Side-chain replacements in a minibinder against a Terriglobia transglycosylase SLT domain-containing protein

The target was a transglycosylase SLT domain-containing protein from Terriglobia.

Target sequence: MRKLITSGMFVMGIVSLPVSMSLSQARTTPSSDYRNDPRLQTLRNFFSKAECPAAKYSEAFLEAADAYELDWRLLPSLSFVESTGGKSARFNNLFGWDSGRAHFPNPIAAIHAVGYKLANSILYKDKSLDRLLATYNPKLEYAQKVKSVMRRISPSE

Starting binder sequence: QEEEERRRRDREYLIELLERFLENPVDPSVPSDFSRFADENPDFEASALTPEMYALLFFIADYAEEVKEDDEELKEALKAAARELLRRLRRQ

Folding the sequences together gives this model.
């Protein structure tokens, strides 16, 4: 029906501006930031337990989330719902973009391309998580599935 | 050597496309030229662009065909992405 990139916006910066500013300051650009970041091992464990190819891109998920001020669980959860963390992805299309037809030069490019759109497209920016997910996929159960995966990655907050 | 010169020419052409886009975001020839560039230069996107630069290009190319003269918010978002991509391309 509609492409997955239609309307809606999730803005972690609005809800978590004070918190994400502190977290951003604590995680500056040196490569050592993610090595000591507990989110990294959490993502690796989540994807590895499900035997997902996406496990090796856990650092890229965090980098994109920080760069685009998204909830760090959002992009991994979308990839899990759309391609089971890469198991059913073709053309590096972890997120099922354009009904699975989108081609990306590599999975890290896909992560950044989708992350940037969620943060900057008028269809997605400044919207609540529920509205963002309804725009991403209007099917009623979709938002519940994605939020369930987000809780599985990190059950608090 | 030949690959390095090819990358330089591709970078210069992409800069030219982005400059034309900024001059007239609703120019119908620009989306066609972006599509042709992508089809003809898959190695350039994979090897010459950082993931953040690719995200900017993807955003521009995906919406360039849909932008209308009266879509002020979309025009400004696309122009902002194009300016940032140009800034990064020119720093190389």
């Amino acid at each position: 029906m509609r492409k997955l990139i239609t309307s809606g916006m999730f803005v972690m910066g609005i809800v978590s501006l004070p918190v994400s500013m502190s977290l951003s300051q604590a995680r500056t650009t040196p490569s050592s930031d993610y090595r000591n970041d507990p989110r990294l091992q959490t993502l690796r464990n989540f994807f590895s337990k499900a035997e997902c190819p996406a496990a090796k891109y856990s650092e890229a998920f965090l980098e994109a989330a920080d760069a685009y001020e998204l909830d760090w669980r959002l992009l991994p959860s979308l990839s899990f719902v759309e391609s089971t963390g890469g198991k059913s992805a073709r053309f590096n299309n972890l997120f099922g973009w354009d009904s699975g037809r989108a081609h990306f030069p590599n999975p890290i490019a896909a992560i950044h391309a989708v992350g940037y759109k969620l943060a900057n497209s008028i269809l997605y920016k400044d919207k609540s998580l529920d509205r963002l997910l309804a725009t991403y996929n209007p099917k009623l159960e979709y938002a519940q599935k994605v939020k369930s995966v987000m809780r599985r990655i990190s059950p608090s907050e | 050597q030949e690959e390095e010169e090819r990358r330089r020419r591709d970078r210069e052409y992409l800069i030219e496309l982005l400059e034309r886009f900024l001059e007239n975001p609703v120019d119908p020839s620009v989306p066609s030229d972006f599509s042709r560039f992508a089809d003809e230069n898959p190695d350039f996107e994979a090897s010459a662009l950082t993931p953040e630069m690719y995200a900017l290009l993807f955003f521009i190319a995906d919406y360039a065909e849909e932008v209308k003269e009266d879509d002020e918010e979309l025009k400004e978002a696309l122009k902002a992405a194009a300016r940032e991509l140009l800034r990064r391309l020119r720093r190389q």

Binding was never measured, and all structures and outcomes described here were computational predictions.

The first design introduced L74R into the starting binder, which served as the initial parent sequence (the best sequence so far). L74, in the fifth helix of the binder, had no persistent contact with the target. The L74R form was predicted to grip the target much more tightly. R74 brushed the target loop residues I122 and L123, and the binder shifted its position. Arginine may suit a partly exposed site better than leucine, since its long chain can lie against nonpolar groups while its charge stays in water, but such light contact did not fully explain so large a gain. L74R was carried forward.

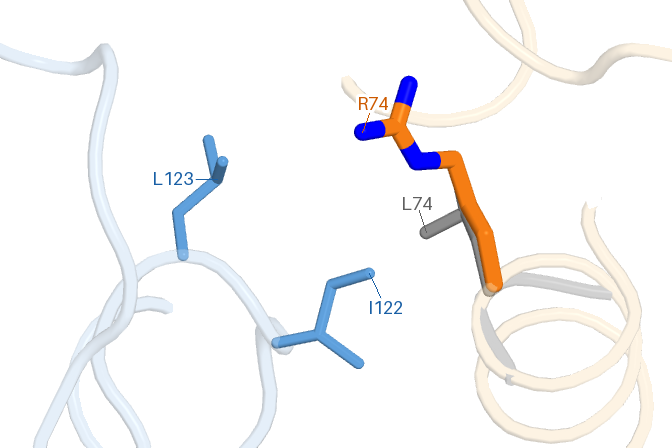
L74R near target I122 and L123, with the old binder laid onto the new pose, the old side chain in gray, the new one in orange and target residues in blue. In every panel, a dashed line is a polar contact in that particular model; the text goes by what most predictions agree on, which may be fewer bonds.

The replacement E52M was made in the fourth helix of the binder, where E52 rested against target H112. Checked in silico, it looked about even with the parent sequence. M52 lay against target Y68 instead, and the pose moved. One contact appeared to have been traded for another of similar value, and the parent sequence was kept.

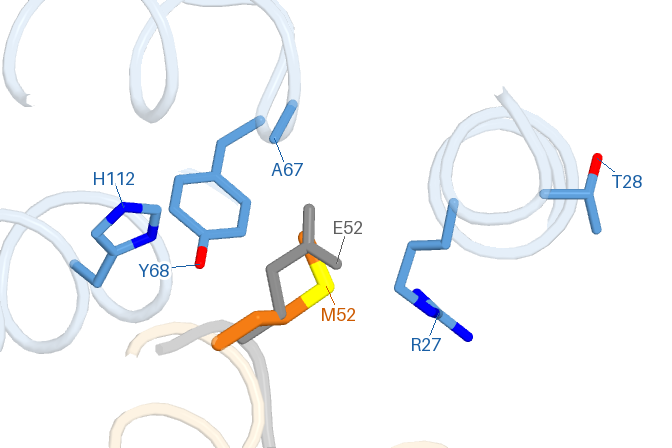
E52M with target R27, T28, A67, Y68 and H112.

The next design carried F59N. In the same binder helix, F59 lay against target Y116, K117, N120 and S121, where a target helix runs into a loop. The F59N variant showed much poorer predicted binding. It could not be placed on the target with confidence, so no new contacts could be assigned. A phenyl ring offers a broad nonpolar surface to a neighboring tyrosine and to the hydrocarbon part of a lysine, which the small, polar asparagine probably could not supply. The replacement was dropped.

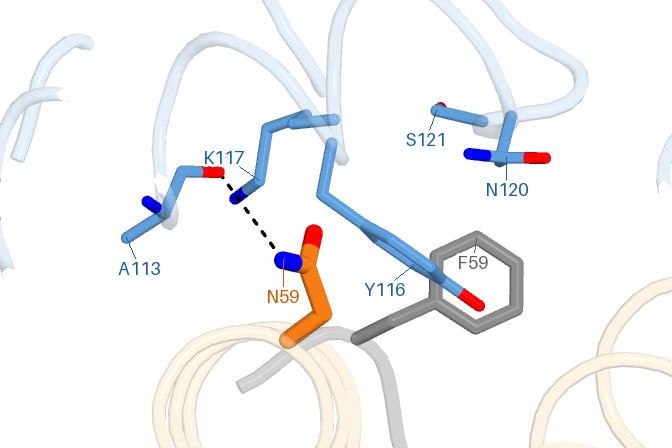
F59N with target A113, Y116, K117, N120 and S121.

A81W and E84V were introduced together in the fifth helix of the binder. A81 grazed target Y116, while E84 had no lasting contact. With both replacements, binding was expected to fall far below that of the parent sequence. No reliable pose emerged. Tryptophan may have been too bulky for the space beside Y116, and valine favors a helix less than glutamate does, but neither replacement was tried alone and the loss could not be assigned to either. Both were discarded.

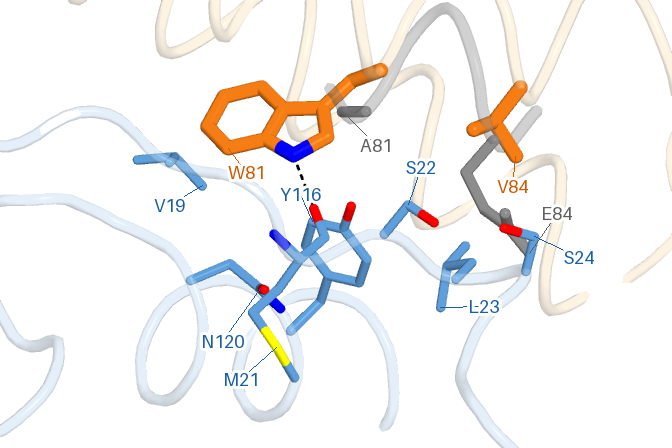
A81W and E84V with target V19, M21, S22, L23, S24, Y116 and N120.

In another design, D62V replaced an aspartate of the binder's fourth helix that formed a salt bridge with target K117. The sequence containing D62V was predicted to bind the target more loosely. The binder shifted, and V62 made only glancing contact with target I5 and K117. Valine cannot pair with the positive charge of lysine, so loss of the salt bridge was the likely cause. D62 was retained.

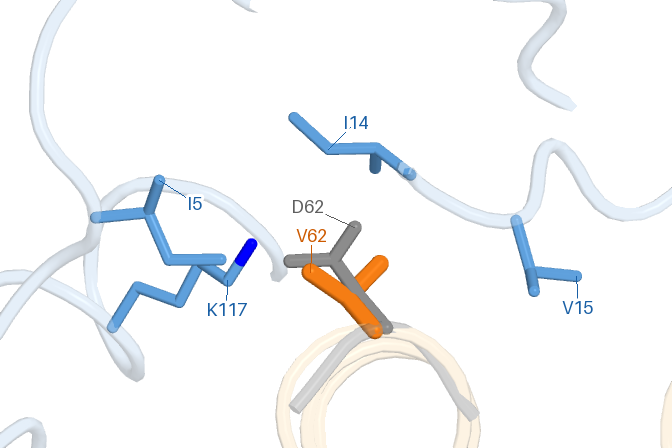
D62V with target I5, I14, V15 and K117, the old binder being laid onto the new pose.

F58L altered a residue of the same helix that nestled against target W97, F104 and A113. The F58L form was modelled as gripping the target far less tightly. Of these partners, L58 kept only F104, and in the shifted pose binder Y54 also lost its contact with target A113. Although leucine is hydrophobic, it is smaller than phenylalanine and lacks a flat ring. It apparently could not span this aromatic patch, and the neighboring packing suffered with it. The parent sequence stood.

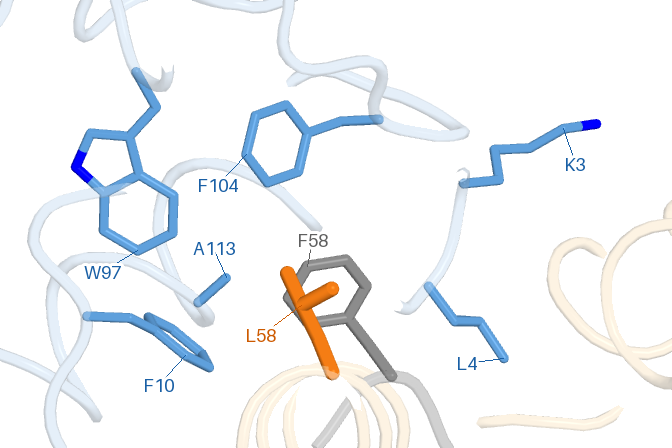
F58L with target K3, L4, F10, W97, F104 and A113.

R87E reversed a charge in the fifth helix of the binder, at a residue with no consistent target contact. In silico, the replacement made little difference to binding. E87 likewise stayed clear of the target, which suggested that charge at this position mattered little to the interface. It was not adopted.

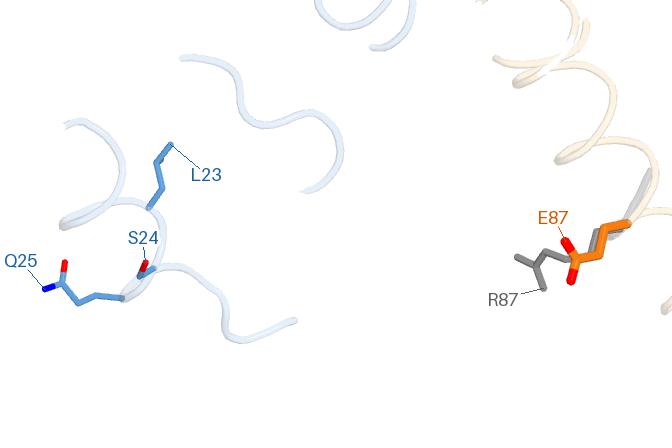
R87E with target L23, S24 and Q25.

Y54E and Y63V were combined in the fourth helix of the binder. Y54 lay against target F104 and P105 in a loop and A109 and A113 in a helix, while Y63 rested on target S121. The double variant showed much weaker computed binding. Its position on the target was too uncertain for contacts to be read. Putting a charge against the nonpolar surface around Y54 was a plausible cause, as was the short reach of valine at position 63, but this design could not separate them. Neither was kept.

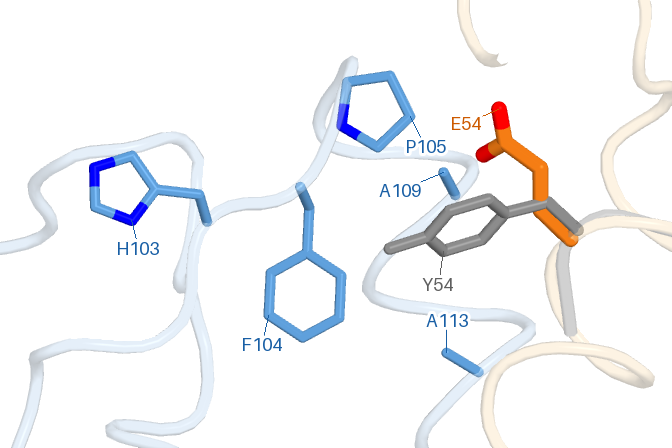
Y54E in the double variant, laid onto the earlier design's pose, with target H103, F104, P105, A109 and A113.

The replacement A55L concerned an alanine of the binder's fourth helix that sat against target H112 and Y116. With leucine there, binding was expected to drop sharply relative to the parent sequence. The model found no dependable placement for this variant. Alanine lets helices approach each other closely, and the larger leucine probably held them apart. A55 was preserved.

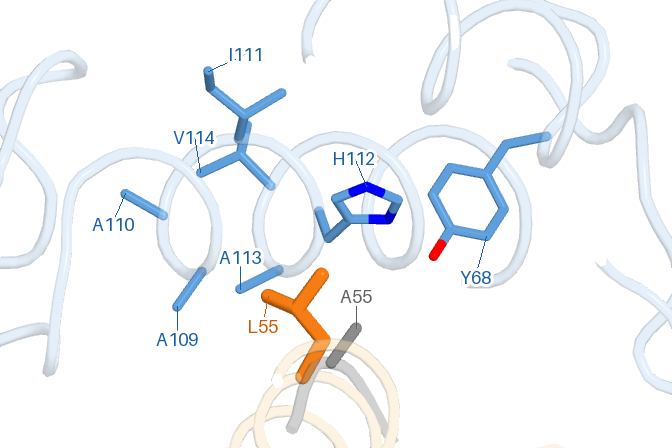
A55L, laid onto the earlier design's pose, with target Y68, A109, A110, I111, H112, A113 and V114.

Y63L was then examined, replacing the binder tyrosine that leaned on target S121. The sequence containing Y63L was computed to bind much more loosely. L63 had no stable target contact, the pose changed somewhat, and binder F59 no longer lay against target K117. Leucine has no polar group to offer the nearby serine or lysine, which may have left this end of the helix poorly anchored. The parent sequence was unchanged.

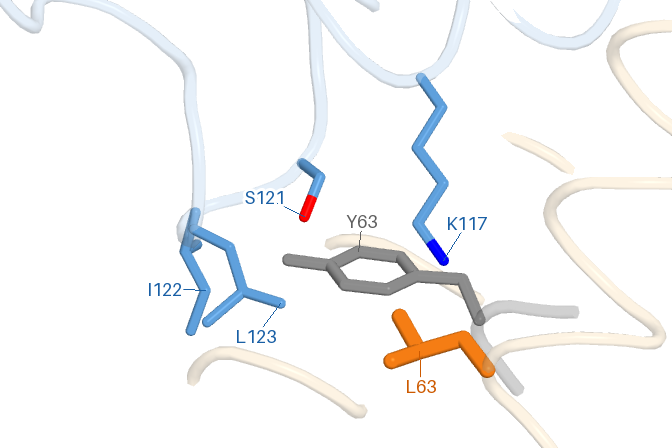
Y63L with target K117, S121, I122 and L123.

F59T returned to the binder phenylalanine that covered target Y116, K117, N120 and S121. This form was predicted to hold the target far less tightly. As with asparagine, no trustworthy pose was obtained. Both replacements put a small polar group in place of a ring, so their shared outcome pointed to a need for a large nonpolar surface at position 59. F59 remained.

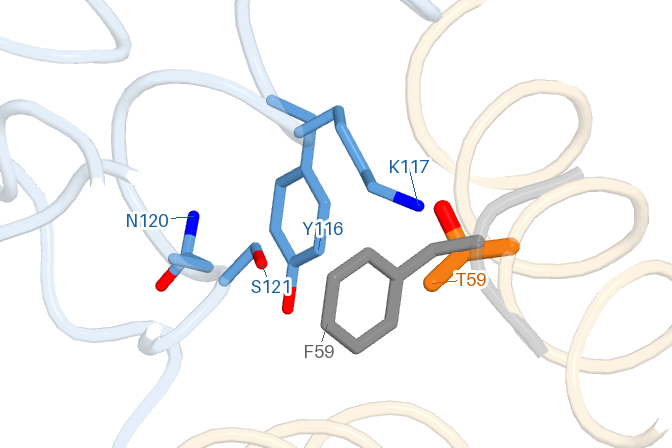
F59T, laid onto the earlier design's pose, with target Y116, K117, N120 and S121.

Y54L replaced the binder tyrosine that bridged target F104, P105, A109 and A113. Evaluated computationally, it looked like a large step down in binding. L54 only skimmed P105. The binder shifted and its E66 gained a salt bridge with target K117, which evidently did not make up for the lost packing. Hydrophobicity alone seemed insufficient at position 54, where the reach and flat face of the ring probably mattered. Y54L was set aside.

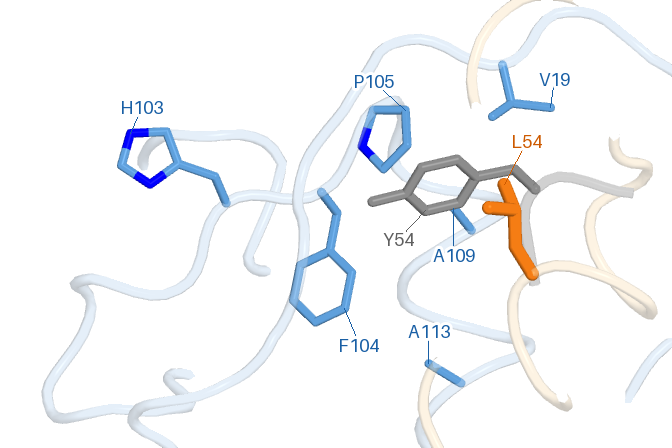
Y54L with target V19, H103, F104, P105, A109 and A113.

A further design carried Y63E, again at the binder residue resting on target S121. The Y63E variant showed better predicted binding. After a shift in pose, E63 formed a salt bridge with target K117 and both hydrogen-bonded to and lay against S121. Glutamate can complement the charge of lysine and accept a hydrogen bond from serine. Tyrosine can only hydrogen-bond, and leucine and valine can do neither, so a preference for polar partners fitted the results at this position. Y63E joined L74R in the parent sequence.

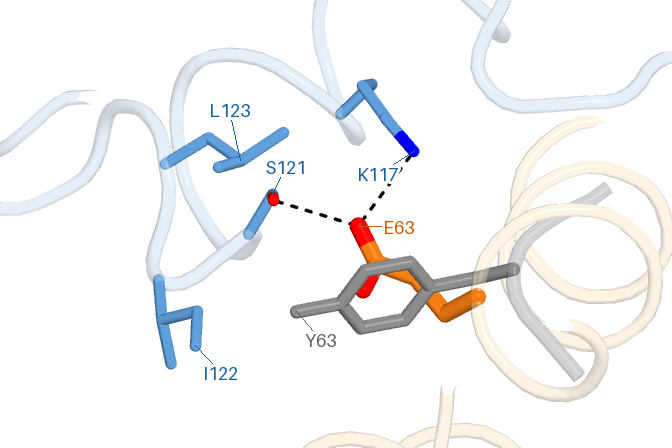
Y63E with target K117, S121, I122 and L123.

Y54E was next introduced by itself into the updated parent sequence, where Y54 still contacted target F104, P105, A109 and A113. Binding of this variant was expected to decrease greatly. The binder adopted a different pose, with E54 against target M12 and P105. Y54E was therefore enough for a large predicted loss without Y63V. Taken with Y54L, this suggested that neither a charged nor a smaller aliphatic side chain could stand in for the ring, and Y54 was kept.

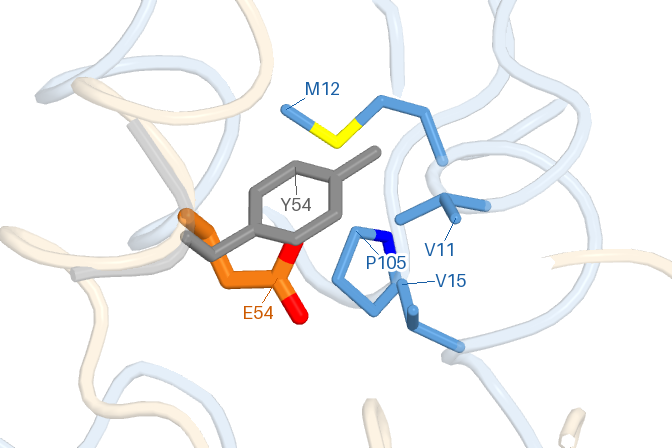
Y54E with target V11, M12, V15 and P105, the old binder being laid onto the new pose.

A38Q and E45V were made together, in the second and third helices of the binder, respectively. A38 had no regular target contact, and E45 lightly touched target P105. The sequence containing both was predicted to bind the target more tightly. The pose shifted, but Q38 remained away from the target and V45 still only grazed P105. These contacts did not explain the gain, and neither replacement could be credited separately. Both were carried forward.

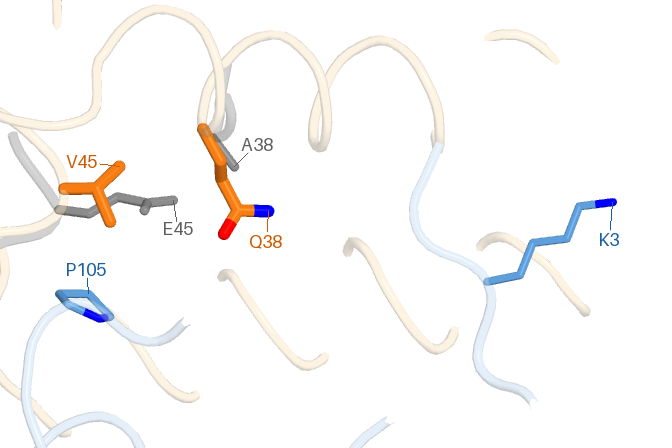
E45V and A38Q with target K3 and P105.

The best design overall thus contained A38Q, E45V, Y63E and L74R. It had a confidently modelled interface and was predicted to bind far better than the starting binder.

Final binder sequence: QEEEERRRRDREYLIELLERFLENPVDPSVPSDFSRFQDENPDFVASALTPEMYALLFFIADEAEEVKEDDEERKEALKAAARELLRRLRRQ

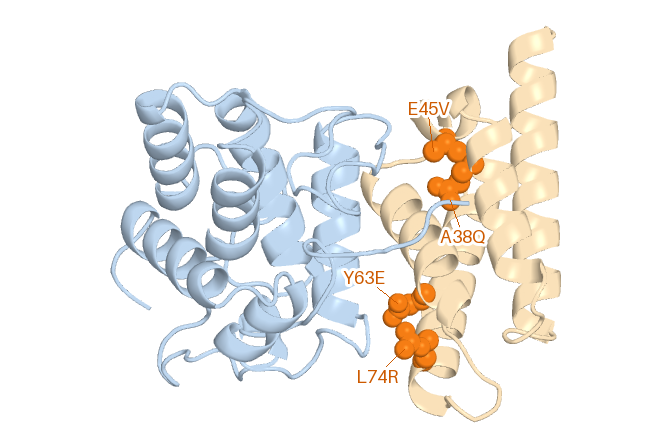
The whole final complex, with the target in pale blue, the binder in pale orange and the side chains that differ from the start as orange spheres.

Taken together, the predictions favored a binder that laid its fourth helix along the target helix spanning I108 to N120 and the adjoining loops. Aromatic side chains were preferred at binder position 54, against target F104, P105, A109 and A113; at 58, against W97, F104 and A113; and at 59, against Y116, K117, N120 and S121. A small residue was favored at 55, facing target H112 and Y116, and acidic residues at 62 and 63, where both paired with target K117 and E63 also hydrogen-bonded to S121. Binder P51 (against target I108 and H112), L56 (against Y116) and E73 (against I122) contributed packing but were not varied.

At the margins, the predictions favored arginine over leucine at binder position 74 and the pairing of Q38 with V45, for reasons the contacts left unclear, and they tolerated methionine at 52 and glutamate at 87. They disfavored leucine or glutamate at 54, leucine at 58, small polar residues at 59, added bulk at 55, aliphatic residues at 62 or 63, and the combination of W81 with V84.